# Side-Chain Chemistry at a Minibinder's Interface with ZapA

The surface covered by this binder consists of two helical stretches and the loop that joins them. It belongs to the cell division protein ZapA from Porphyromonas, and it mixes aromatic and aliphatic side chains with charged ones.

Target sequence: MSDITAKSEPTQEINLRVGSVRMTLTIPRDENSEQALRRGAERVNETIERYRVAFPRVSQAELLSYVALDLASRLQKMEMEADELNLEARLKTLNNNLEQVF

The binder is a 74-residue miniprotein that meets this surface with its third and fourth helices and the loop between them.

Starting binder sequence: SKLAIELVKAISEAEDYEEAVEFLKEFEEDVKKSGEYDEEVKREIEEAYEALEKASKRGIPLHQAIDALMMMLN

Predicted structure:
Amino acid sequence: MSDITAKSEPTQEINLRVGSVRMTLTIPRDENSEQALRRGAERVNETIERYRVAFPRVSQAELLSYVALDLASRLQKMEMEADELNLEARLKTLNNNLEQVF
Amino acid sequence: SKLAIELVKAISEAEDYEEAVEFLKEFEEDVKKSGEYDEEVKREIEEAYEALEKASKRGIPLHQAIDALMMMLN
Repeated sequence: MSDITAKSEPTQEINLRVGSVRMTLTIPRDENSEQALRRGAERVNETIERYRVAFPRVSQAELLSYVALDLASRLQKMEMEADELNLEARLKTLNNNLEQVF
Repeated sequence: SKLAIELVKAISEAEDYEEAVEFLKEFEEDVKKSGEYDEEVKREIEEAYEALEKASKRGIPLHQAIDALMMMLN
């Protein structure tokens, strides 16, 4: 029964620094997954620095809340734009199909 | 200070950083006319100018900068 506990997907441990926090994550062994997390951590750290320079006396908790909202709102806007482009592409394909009938 | 809330309210209607700075300038002039322009108020207004300039240069969304300014001054 050497295979009774089906081997999970290959994984790796990566170390990240987000703000002042160092963390070790177990993630799939996949370059896209690792790159997304490393670039994400870099983006958070860059955003923290931009806010800290402008607002040096804001508490860390408040600063991180503003940083999180900034990044999340940018993500939300990107997702809404992607949805609009997808809908436009579907409507264009439908319209092209209808025109081929006549 | 108690004028920090009024400062933030004065600039909160701005649509961009240039307008926020213009509203802040108008607020400063109003405070000088009222006789409430002491060293503490002057320092807070100067900090507001500096924060807006730094936030603008670093691409911080205007409304987030205004909210963060409120937290910093309060």

On the target, one helix presents R50, Y51, V53 and A54, the loop runs from F55 through V58, and the next helix presents E62, Y66, L69, D70 and R74. All structures and effects described here are computed predictions, untested by experiment.

Each design is made from the best one so far, called the parent, and is compared with it.

## A65V

Binder A65, in helix 4, only grazes target F55. Incorporating A65V is predicted to reduce affinity sharply. No reliable bound arrangement emerges, so any explanation is an inference: there may be too little room for valine's extra methyl groups. The starting design remains the parent.

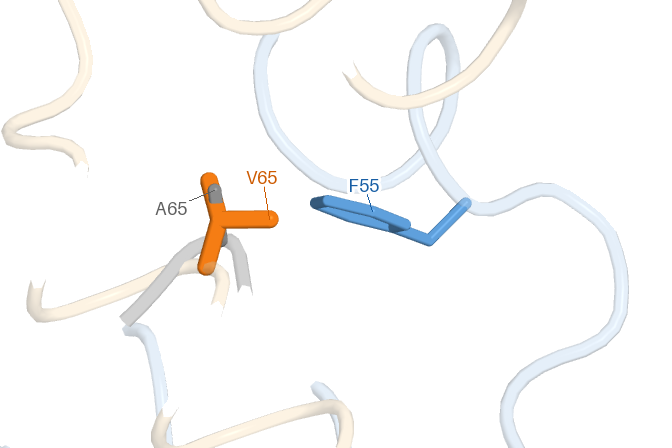
A65V overlaid on the parent's pose near target F55, with the old side chain gray, the new one orange and the target's residues blue. In every panel, a dashed line is a polar contact in that particular model; the text goes by what most predictions agree on, which may be fewer bonds.

## M72F

Binder M72, in helix 4, lies against target F55, R57 and V58 and makes a backbone hydrogen bond with R57. With M72F introduced, predicted affinity falls steeply, and the binder cannot be placed with any certainty. Flexible methionine probably follows the contour of the target loop in a way that a rigid ring cannot. M72 stays.

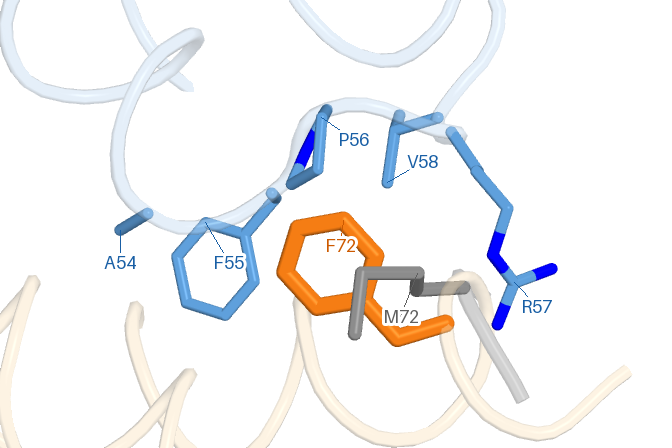
M72F overlaid on the parent's pose, beside target F55, P56, R57 and V58.

## A55Y

Binder A55, in helix 3, rests on target F55. For the binder carrying A55Y, modelled association is strongly disfavored relative to the parent, and no convincing complex forms. Alanine lets a helix approach its partner closely, and a tyrosine likely holds the two apart. The mutation is dropped.

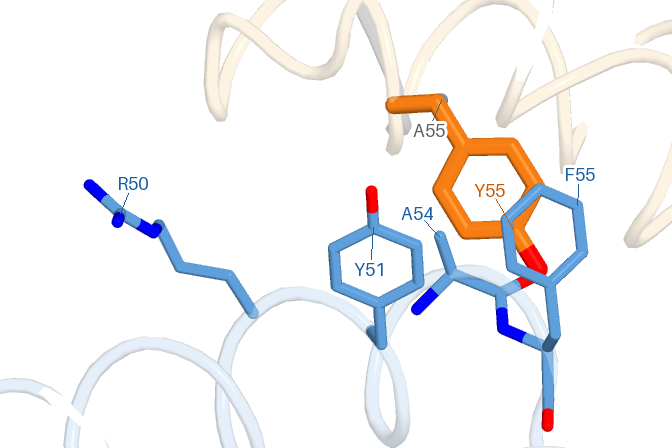
A55Y overlaid on the parent's pose, near target R50, Y51, A54 and F55.

## E47D

Binder E47, in helix 3, forms a salt bridge with target R57. The thing to know about E47D is that it greatly weakens the predicted interaction, leaving the binding geometry unresolved. Aspartate keeps the charge but is one methylene shorter, so it may fail to reach the arginine; it is also less favorable in a helix. E47 is retained.

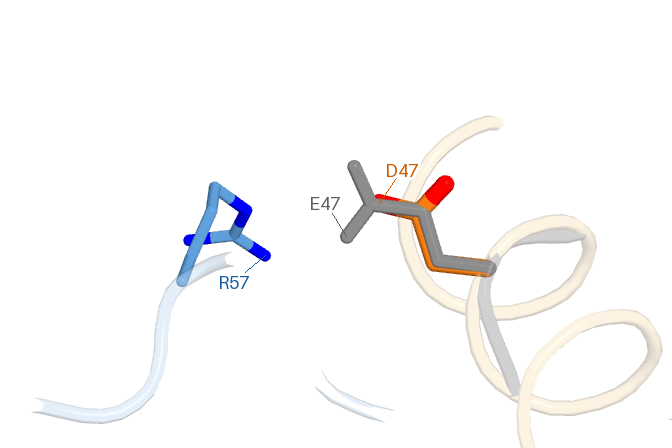
E47D overlaid on the parent's pose, opposite target R57.

## A68L

Binder A68, in helix 4, touches target F55 and Y66. Incorporating A68L is expected to boost affinity greatly, and this design becomes the parent.

Leucine keeps both contacts and also reaches target Y51 and V58, apparently filling a hydrophobic hollow that alanine leaves open. Its neighbors adjust: binder I60 gains contact with target F55, and binder Q64 with target Y66. Meanwhile, binder R58 and P61 lose their packing against target V53 and D70, respectively, and binder D67 loses a backbone hydrogen bond with target Y66. Burying more nonpolar surface seems to outweigh these losses.

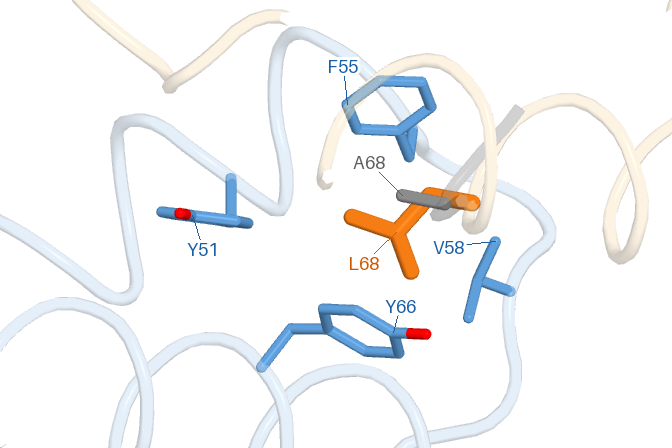
A68L among target Y51, F55, V58 and Y66.

## M71L

Binder M71, one turn farther along helix 4, sits against target E62 and Y66. With M71L introduced, computed affinity rises, and the mutation is carried forward with A68L. Leucine touches the same partners, while binder I60 loses its contact with target F55, so the contacts alone do not explain the gain. Leucine may fit the same space while giving up less flexibility on binding.

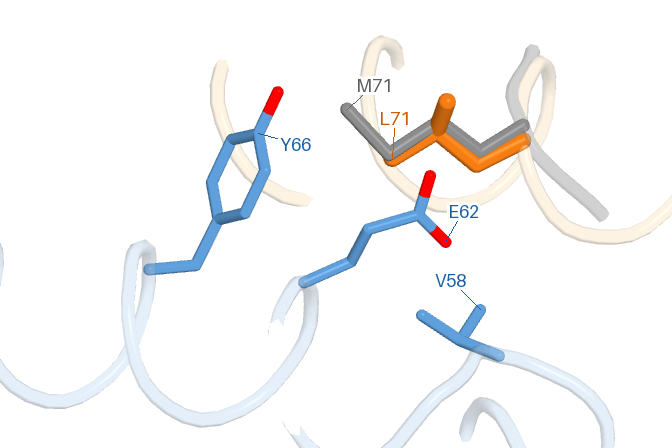
M71L beside target V58, E62 and Y66.

## L71F

The parent's L71 contacts target E62 and Y66. For the binder carrying L71F, predicted association is far less favorable, with no dependable docking arrangement. Methionine, leucine and phenylalanine are all hydrophobic, so shape probably separates them: the site seems to accept an aliphatic chain but not a broad ring. L71 stays.

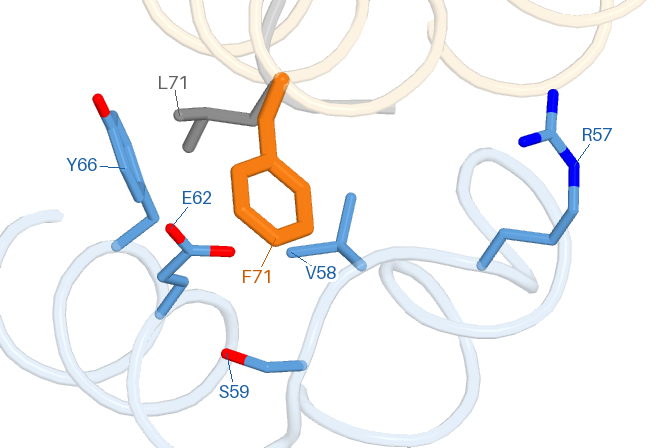
L71F overlaid on the parent's pose, near target V58, S59, E62 and Y66.

## R58S

In the current parent, binder R58 of helix 3 leans on target R50 and V53 and makes a backbone hydrogen bond with R50. R58S leaves the predicted strength of the interaction about the same. Serine loses V53 but preserves both the packing and the hydrogen bond with R50, which suggests that the long, charged side chain adds little overall. With no clear gain, the parent keeps R58.

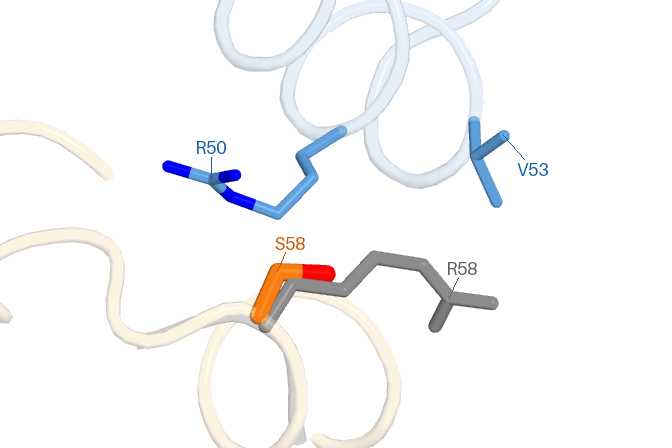
R58S next to target R50 and V53.

## I60Y

Binder I60, in the loop between helices 3 and 4, presses against target Y51. Incorporating I60Y is predicted to cut affinity severely, and no trustworthy complex results. Although aromatic rings can pack well together, tyrosine may simply be the wrong shape for a space suited to isoleucine. The parent is unchanged.

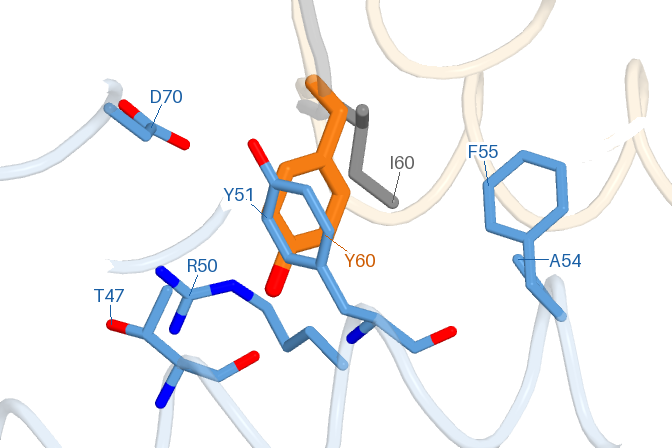
I60Y overlaid on the parent's pose, near target R50, Y51, F55 and D70.

## A65R

Binder A65 now sits snugly against target F55. With A65R introduced, modelled affinity drops far below the parent's, and the binder has no well-defined position. Arginine adds charge as well as length, but because neutral valine also fares badly, crowding is the simplest shared explanation. Alanine is kept.

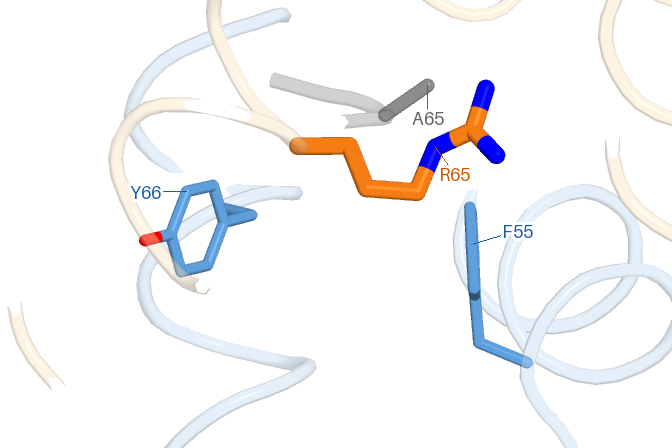
A65R overlaid on the parent's pose, beside target F55 and Y66.

## K54L

Binder K54, in helix 3, lies across target V53 and A54. For the binder carrying K54L, association is predicted to be heavily disfavored, and there is no reliable structure to show why. Perhaps lysine's slender chain covers these residues while its charged tip stays in water, an arrangement that branched leucine cannot copy. K54 remains.

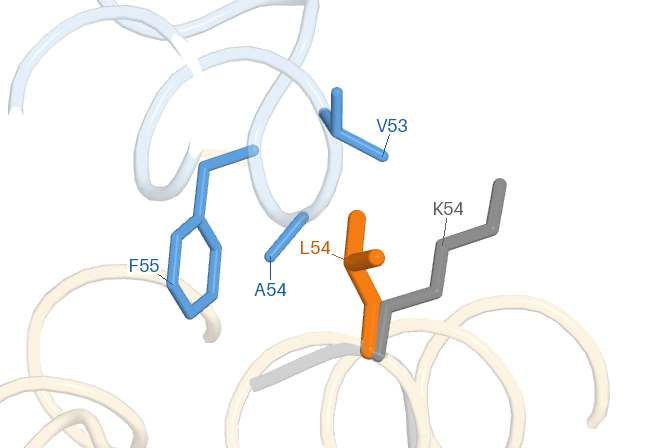
K54L overlaid on the parent's pose, near target V53, A54 and F55.

## P61N

Binder P61, in the loop, touches target D70. The thing to know about P61N is that it is expected to weaken the interaction drastically. The bound geometry becomes uncertain. Proline restricts the backbone, so replacing it may loosen the turn into helix 4 as well as alter the contact. The parent keeps its proline.

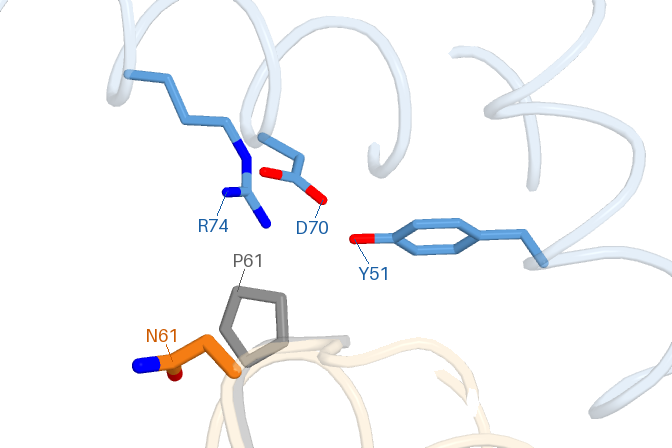
P61N overlaid on the parent's pose, near target Y51, D70 and R74.

## L68V

Binder L68 reaches target Y51, F55, V58 and Y66. Incorporating L68V reduces predicted affinity. Valine touches only F55 and Y66, as alanine does at this position, and binder A65 also loses its packing against target F55. The comparison of all three residues suggests that leucine's reach is what matters. L68 is retained.

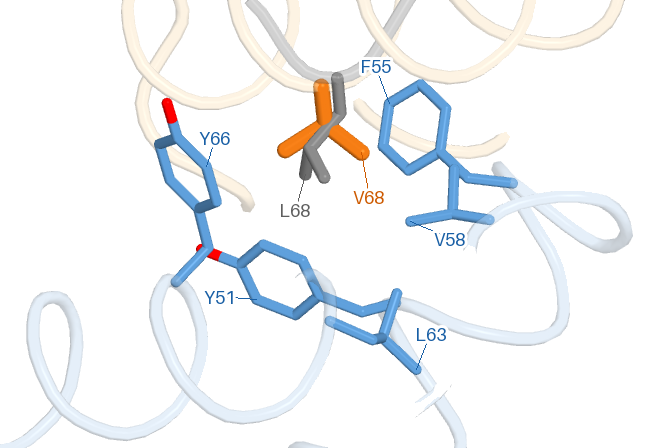
L68V among target Y51, F55, V58, L63 and Y66.

## I60D

Binder I60 offers a nonpolar surface to the ring of target Y51. With I60D introduced, computed affinity falls sharply, and no credible binding mode appears. Aspartate probably removes hydrophobic packing while placing a charge where it is costly to shed water. The mutation is set aside.

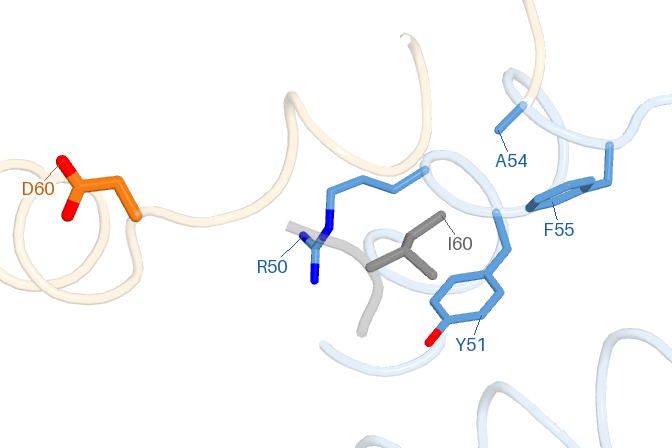
I60D overlaid on the parent's pose, near target R50, Y51, A54 and F55.

## I60P

This design puts proline in place of binder I60, the loop residue against target Y51. For the binder carrying I60P, modelled association is much less favorable than the parent's, and its placement is unresolved. Proline may distort the loop and offer less surface for packing. Together with tyrosine and aspartate, it points to a need for isoleucine's particular nonpolar shape, so I60 stays.

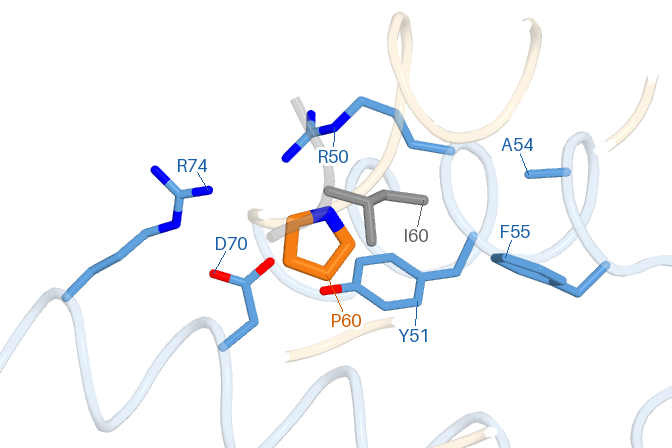
I60P overlaid on the parent's pose, near target Y51, F55, D70 and R74.

## Q64L

In this parent, binder Q64 of helix 4 hydrogen-bonds to target Y51 and rests against target Y66. Q64L strengthens the predicted interaction and joins A68L and M71L in the parent. Leucine gives up the hydrogen bond, keeps Y66 and adds contact with target D70. An interface hydrogen bond replaces bonds to water, so its net value can be small, and nonpolar packing likely repays its loss here.

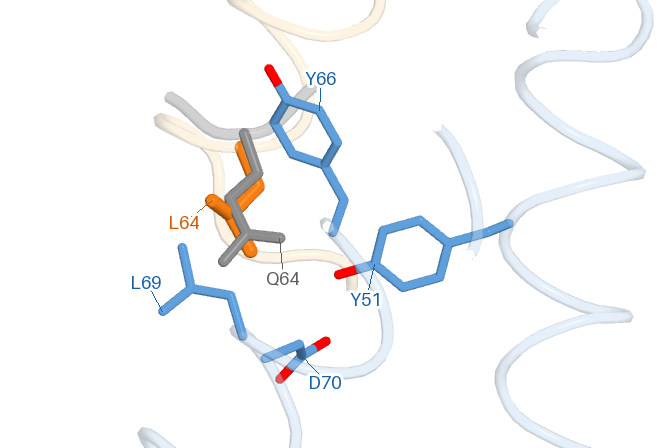
Q64L beside target Y51, Y66, L69 and D70.

## D67W

Binder D67, in helix 4, both touches target Y66 and hydrogen-bonds to it. Incorporating D67W is expected to reduce affinity. Tryptophan still contacts Y66, but it loses the hydrogen bond and finds no new partner. Unlike Q64L, this exchange seems to sacrifice a polar interaction without compensation. D67 is kept.

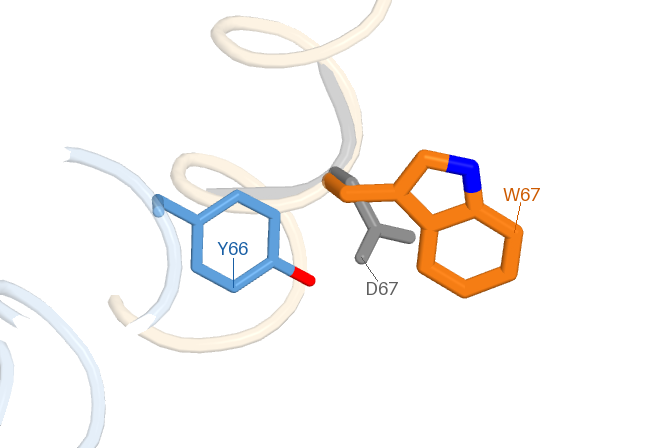
D67W next to target Y66.

## The resulting design

The best design overall carries Q64L, A68L and M71L, on successive turns of helix 4. It is predicted to bind far better than the starting design, and its interface is modelled with confidence.

Final binder sequence: SKLAIELVKAISEAEDYEEAVEFLKEFEEDVKKSGEYDEEVKREIEEAYEALEKASKRGIPLHLAIDLLMLMLN

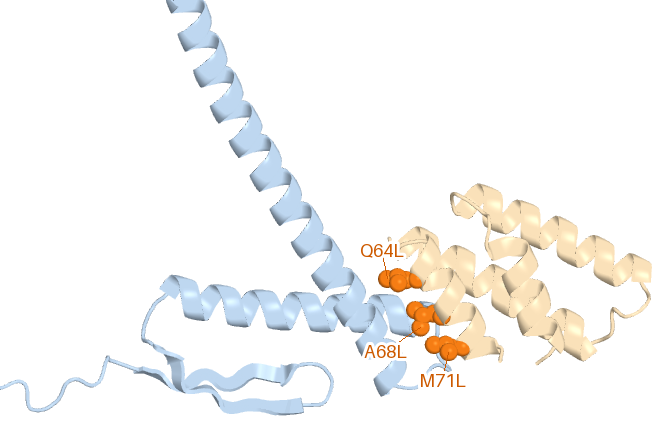
The whole final complex, with the target pale blue, the binder pale orange and the side chains changed by Q64L, A68L and M71L as orange spheres.

## What this target wants from a binder

The predictions favor a row of leucines at binder positions 64, 68 and 71, all against target Y66. L68 brings the largest predicted gain and also reaches target Y51, F55 and V58. Around target F55, the preference is for small alanines at binder positions 55 and 65 and a flexible methionine at 72. In the binder's loop, I60 against target Y51 and P61 against target D70 are favored over every replacement tried.

Polar residues have their places too: binder E47 reaches target R57, binder D67 hydrogen-bonds to target Y66, and binder K54 covers target V53 and A54. Binder position 58 accepts either arginine or serine.

The predictions argue against aromatic rings at binder positions 55, 60, 67, 71 and 72, larger side chains at 65, shorter ones at 47 and 68, aspartate or proline at 60, and leucine at 54. Added hydrophobic surface is expected to help only where its size and shape match the space that the target offers.